# Reading a nanobody interface on GPP34

The target was Golgi phosphoprotein 3 (GPP34) from Propionibacteriaceae, possibly a single domain of it. The site combined helices, a short strand and loops, with many charged side chains around an exposed phenylalanine.

Target sequence: MGLGHRLELDQGDPCCWRTDGPDKRNRWACRFQEAAPAGANLAPVSLYPVLVAEKLLLLLTDTETGRVRGQFADRALAGALLMDLSFRGRIRVTEKGERSHRPNRVVVVNDAPTDDAVLDAALARLAGTERRMQSAVGRLAGQVRTPLRERLIAAGAAGDRAAKQDLLTTLRQVLLDGVRPDTDTAALIGALAALGRLPGILGERLSREQKRAVRQRASELRQQNWAADAAYRSIVATNAIIAGGA

Starting binder, a 124-residue nanobody: QVQLVESGGGLVQAGGSLRLSCAASRRNFYQYDFAWFRQAPGKEREFVAKIKAADGSTTYGDSVKGRFTISRDNAEYLVYLQMDSLKPEDTAVYYCAAGYVGDSGYRAEDYKYWGQGTQVTVSS

All structures and binding changes here were predicted computationally, not observed experimentally. Numbering runs sequentially along each chain, without an antibody scheme. Each step modified the best design so far, called the current lead, and was compared with it.

## CDR1 and the target's Phe87

In step 1, swapping in lysine in place of Arg26 and phenylalanine in place of Tyr30 left the nanobody a much stronger predicted binder. Lys26 lay against target Gln224, as the arginine had. Phe30 kept the tyrosine's contacts with target Phe87 and Thr183 and also reached Ala186, a largely nonpolar patch compatible with a bare ring.

Elsewhere, binder Asn28 and Gln31 gained hydrogen bonds to target Glu95, and the backbone of binder Ala53 gained one to target Thr183, while some packing against target Trp226, Arg88 and Arg180 was lost. Neither substitution could be credited alone, and both were carried forward.

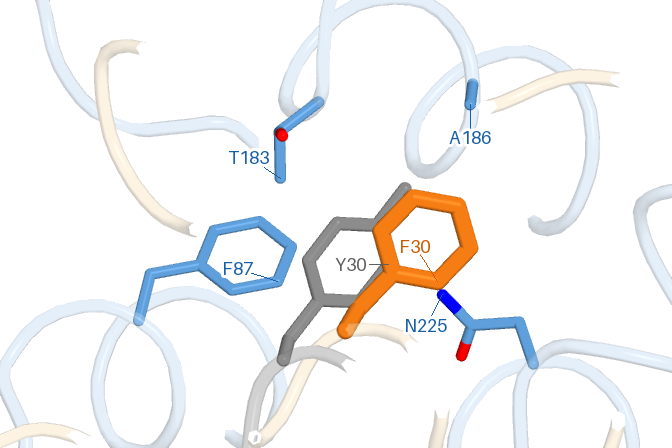
Phenylalanine (orange) in place of binder Tyr30 (gray), with target Phe87, Thr183, Ala186 and Asn225 in blue. Dashes in these pictures mark polar contacts in a single prediction; the description keeps to bonds found in a majority of the models.

## The loops facing target residues 87 to 98

Step 2 put serine in place of Tyr32 and leucine in place of Ala54, and the nanobody ended up a far weaker binder in the prediction. In the current lead, CDR1's Tyr32 hydrogen-bonded to target Glu95, and CDR2's Ala54 rested on target Phe87. The variant could not be placed reliably, so I could only infer that serine fell short of the glutamate or that leucine was too bulky. Both were dropped.

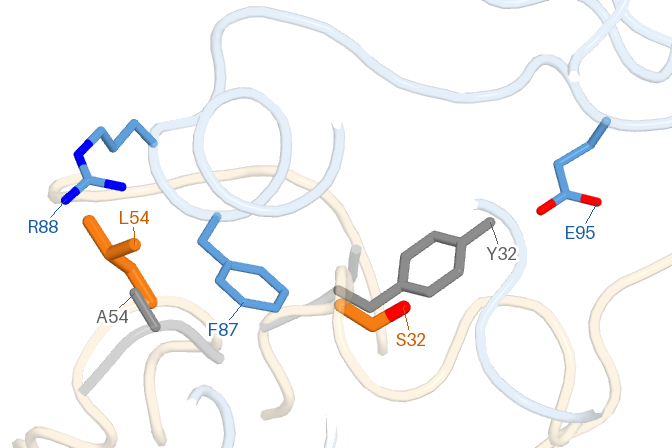
Serine in place of Tyr32 and leucine in place of Ala54, overlaid on the earlier pose beside target Phe87, Arg88 and Glu95.

Step 3, serine in place of Tyr32 with leucine in place of Tyr100, was predicted to be highly detrimental to binding and was discarded. CDR3's Tyr100 had lain against target Arg92 and hydrogen-bonded to target Glu98. No dependable pose emerged, but leucine offers neither a flat face for arginine nor a hydroxyl. Ser32 was common to this setback and the previous one, making it a suspect without isolating it.

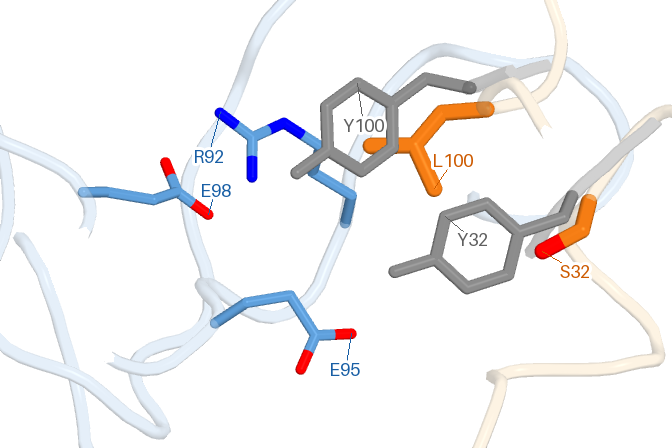
Serine in place of Tyr32 and leucine in place of Tyr100, overlaid on the earlier pose near target Arg92, Glu95 and Glu98.

Following step 4, isoleucine in place of Asn28 and glutamine in place of Val101, the modelled complex showed severely impaired binding, so the current lead stood. Isoleucine's side chain could not reproduce Asn28's hydrogen bond to target Glu95. Val101 had sat against target Gly89, where a compact nonpolar group may fit better than a long polar one. With no trustworthy placement, either explanation remained possible.

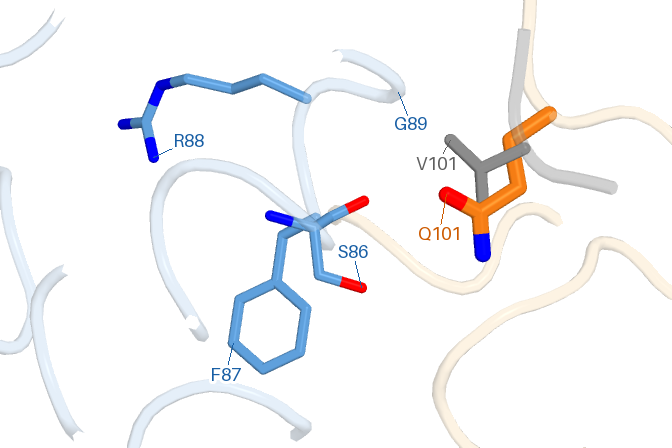
Glutamine in place of Val101, overlaid on the earlier pose alongside target Ser86 through Gly89.

When it came to step 5, tyrosine in place of Ala54 and aspartate in place of Tyr113, predicted binding got much worse, and neither was kept. The variant's position was uncertain. A large ring may have crowded target Phe87, where alanine had fitted. CDR3's Tyr113 had only grazed target Glu95, but an aspartate there could have repelled it.

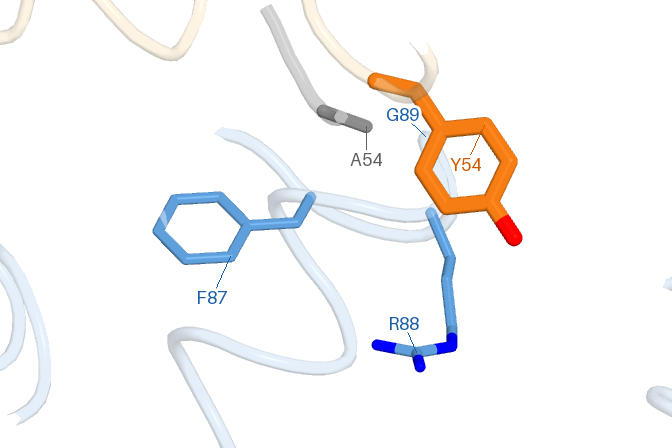
Tyrosine in place of Ala54, with target Phe87, Arg88 and Gly89.

## Around the target's Thr183 and short strand

In step 6, tyrosine in place of Phe30 with valine in place of Ala53 was computed to enhance affinity, giving a new current lead. Tyr30 still touched target Phe87 and Thr183, losing Ala186 but hydrogen-bonding to the threonine. Val53 lost alanine's backbone hydrogen bond to that threonine and made no lasting contact.

The whole nanobody shifted. Target Glu95 exchanged its bonds with binder Asn28 and Gln31 for one with the backbone of binder Gln1. Binder Ala54 moved from target Phe87 to Arg88, and binder Glu76 met target Arg180. The gain may have come from this repositioning, so it did not establish a preference for tyrosine.

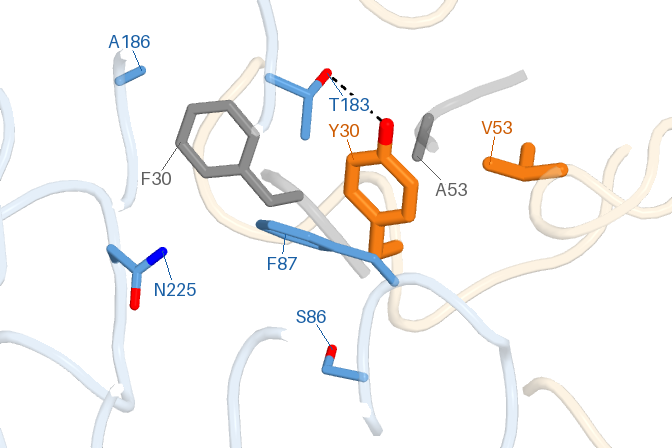
Tyrosine in place of Phe30 and valine in place of Ala53, with target Phe87, Thr183 and Ala186.

In step 7, swapping in phenylalanine in place of Tyr30 and asparagine in place of Gln31 left the nanobody a stronger predicted binder, and both were retained. Phe30 gave up the hydrogen bond but stayed against target Phe87 and Thr183. Asn31, like glutamine, contacted target Arg92 and Val93 and hydrogen-bonded to the latter's backbone. The shorter amide perhaps did that job with less flexibility to lose.

Binder Arg27 also gained contact with target Trp226 and a salt bridge to target Asp229. Binder Ala75 met target Asp182, while binder Ala54 eased away from target Arg88.

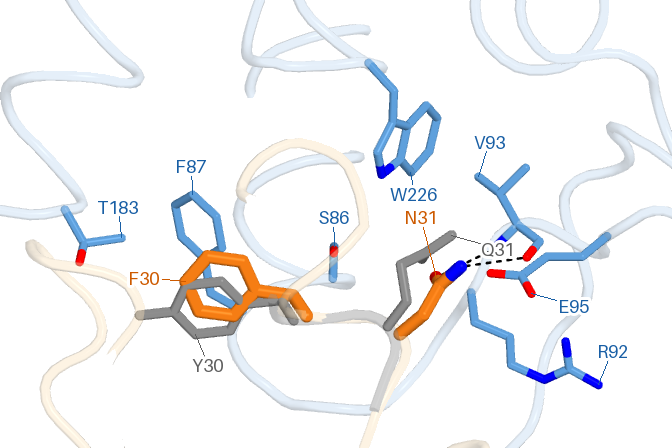
Phenylalanine in place of Tyr30 and asparagine in place of Gln31, with target Phe87, Arg92, Val93 and Thr183.

## CDR3 and the target's charged cluster

Step 8 put serine in place of Asn31 and aspartate in place of Tyr100, and the nanobody ended up a much weaker predicted binder. The pair gave no credible pose and was dropped. Serine may have been too short to reach target Val93's backbone. Tyr100 had spanned target Arg92, Glu95 and Glu98, hydrogen-bonding to Glu95, so aspartate would have removed that surface and put a negative charge near two others.

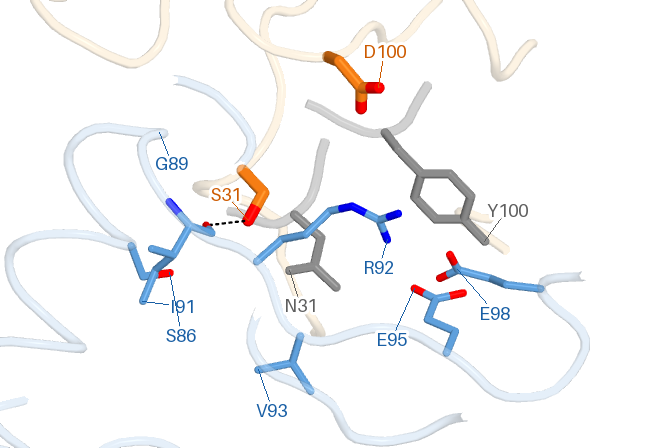
Serine in place of Asn31 and aspartate in place of Tyr100, with target Arg92, Val93, Glu95 and Glu98.

Step 9, phenylalanine in place of Tyr100 with proline in place of Ala108, was predicted to be roughly neutral for binding, leaving the current lead unchanged. Phe100 covered the same target residues without the hydrogen bond to Glu95, suggesting that the ring mattered more than the hydroxyl. Binder position 108 made no persistent contact either way. Binder Lys112 gained a hydrogen bond to target Lys96's backbone, while binder Arg27 came near the similarly charged target Arg233.

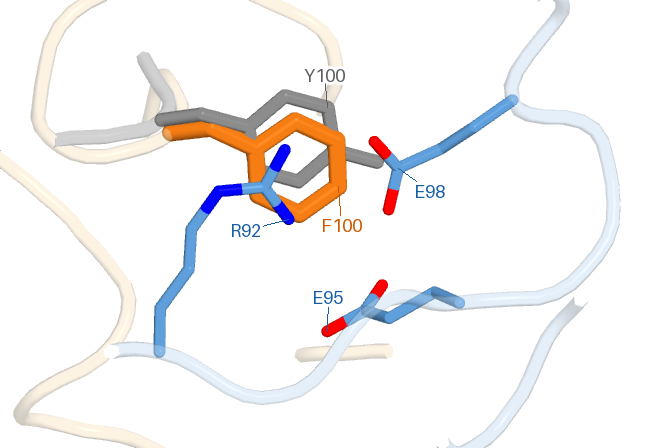
Phenylalanine in place of Tyr100, with target Arg92, Glu95 and Glu98.

Following step 10, glutamate in place of Lys52 and phenylalanine in place of Tyr100, the modelled complex showed essentially unchanged binding, and neither was adopted. Phe100 again preserved the ring's contacts. Neither side chain at CDR2 position 52 steadily engaged the target, probably explaining why charge reversal was tolerated. The binder's Lys112 bond reappeared, and its Asp103 approached the like charge of target Glu98.

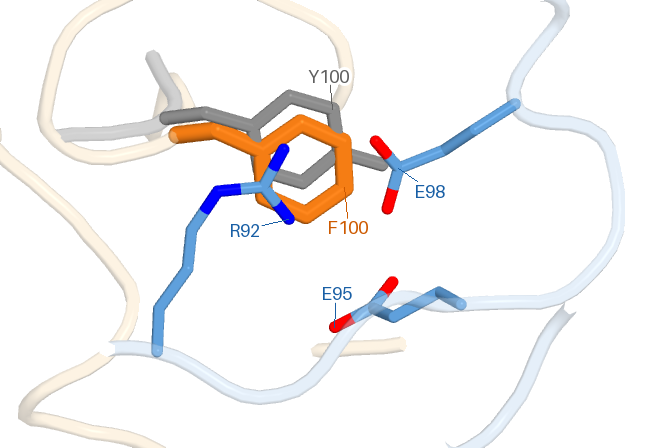
Phenylalanine in place of Tyr100, beside target Arg92, Glu95 and Glu98.

## The binder's aromatic residues and their neighbours

When it came to step 11, tyrosine in place of Phe30 and phenylalanine in place of Tyr111, predicted binding got far worse, and both were rejected. Phe30 had rested on target Phe87 and Thr183, CDR3's Tyr111 had no regular target partner, and the variant could not be positioned with confidence. The contacts did not explain this, since Tyr30 had been accommodated earlier. Tyr111 might have supported the loop's shape.

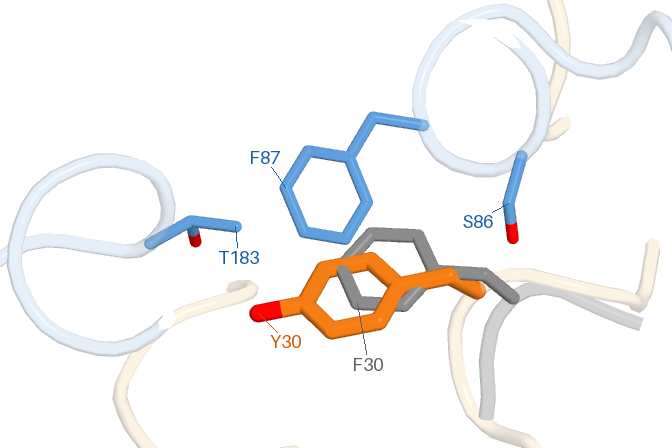
Tyrosine in place of Phe30, overlaid on the earlier pose near target Ser86, Phe87 and Thr183.

In step 12, tryptophan in place of Asn31 with histidine in place of Tyr32 was computed to reduce affinity sharply, so the current lead stayed. No reliable structure resulted. Tryptophan was plausibly too large for asparagine's spot against target Arg92 and Val93, and histidine may have lacked tyrosine's reach to target Glu95.

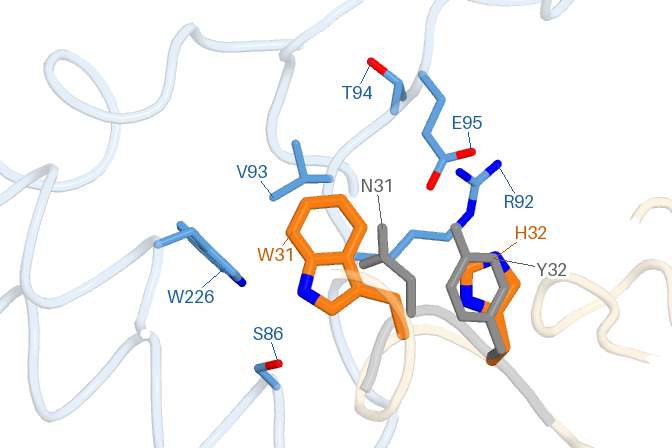
Tryptophan in place of Asn31 and histidine in place of Tyr32, overlaid on the earlier pose near target Arg92, Val93 and Glu95.

In step 13, swapping in tyrosine in place of Ala54 and arginine in place of Tyr100 left the nanobody a far weaker predicted binder, and both were discarded. Arg100 formed salt bridges with target Glu95 and Glu98 but also sat beside the positive target Arg92. Where Ala54 had brushed target Arg88 and Gly89, Tyr54 leaned on target Arg90 and Asn110. Binder Gln1 lost its bond to target Glu95. Repulsion, loss of the ring at 100 or bulk at 54 may have outweighed the new salt bridges.

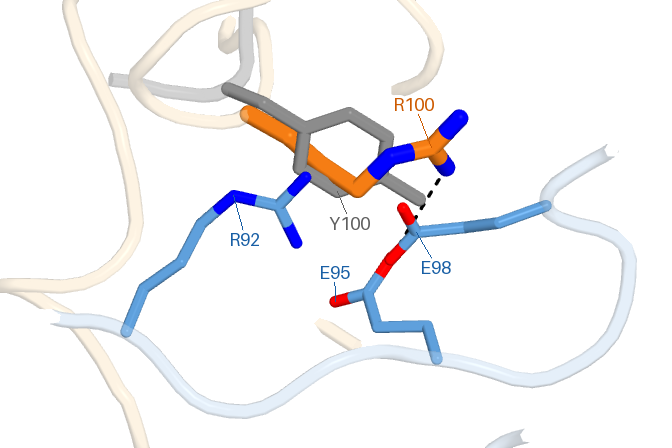
Arginine in place of Tyr100, with target Arg92, Glu95 and Glu98.

Step 14 put isoleucine in place of Phe30 and alanine in place of Val101, and the nanobody ended up a much weaker binder in the prediction. Neither was kept. Phe30 had covered target Phe87 and Thr183, and Val101 had touched target Gly89 and Val109. The variant found no convincing pose, perhaps because both replacements offered less nonpolar surface.

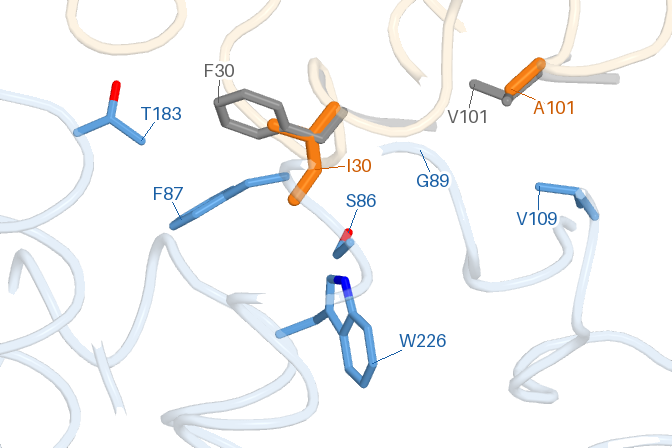
Isoleucine in place of Phe30 and alanine in place of Val101, overlaid on the earlier pose near target Phe87, Gly89, Val109 and Thr183.

## The whole interface

The best design came from step 7 and was predicted to bind far better than the start, differing from it by Lys26, Phe30, Asn31 and Val53.

Final sequence: QVQLVESGGGLVQAGGSLRLSCAASKRNFFNYDFAWFRQAPGKEREFVAKIKVADGSTTYGDSVKGRFTISRDNAEYLVYLQMDSLKPEDTAVYYCAAGYVGDSGYRAEDYKYWGQGTQVTVSS

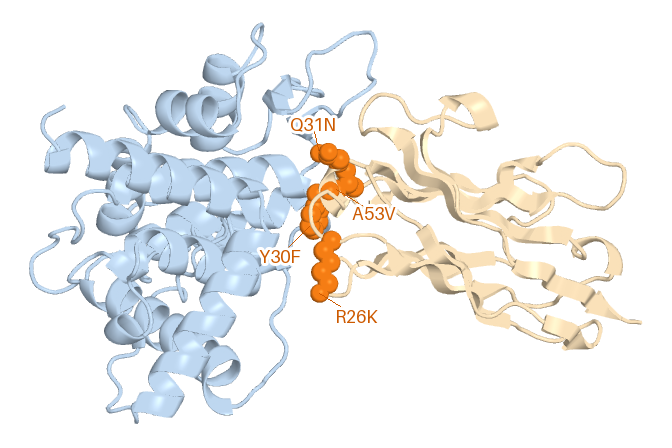
The final complex, with the target pale blue, the binder pale orange and side chains that differ from the start as orange spheres.

The predictions favored an interface carried by CDR1 and CDR3. In CDR1, that meant an aromatic ring at 30 against target Phe87 and Thr183, with phenylalanine in the best design, an amide at 31 for target Val93's backbone, and tyrosine at 32 for target Glu95. In CDR3, it meant tyrosine or phenylalanine at 100 across target Arg92, Glu95 and Glu98, and valine at 101 against target Gly89 and Val109. Salt bridges from binder Arg27 to target Asp229 and binder Glu76 to target Arg180 added to the interface, though neither was tested directly.

The predictions disfavored variants with bulky residues at binder position 54, charged or aliphatic residues at 100, or replacements for the ring at 30, the amide at 31, Tyr32 or Val101. Because substitutions always came in pairs, each of these single-position preferences remained an inference.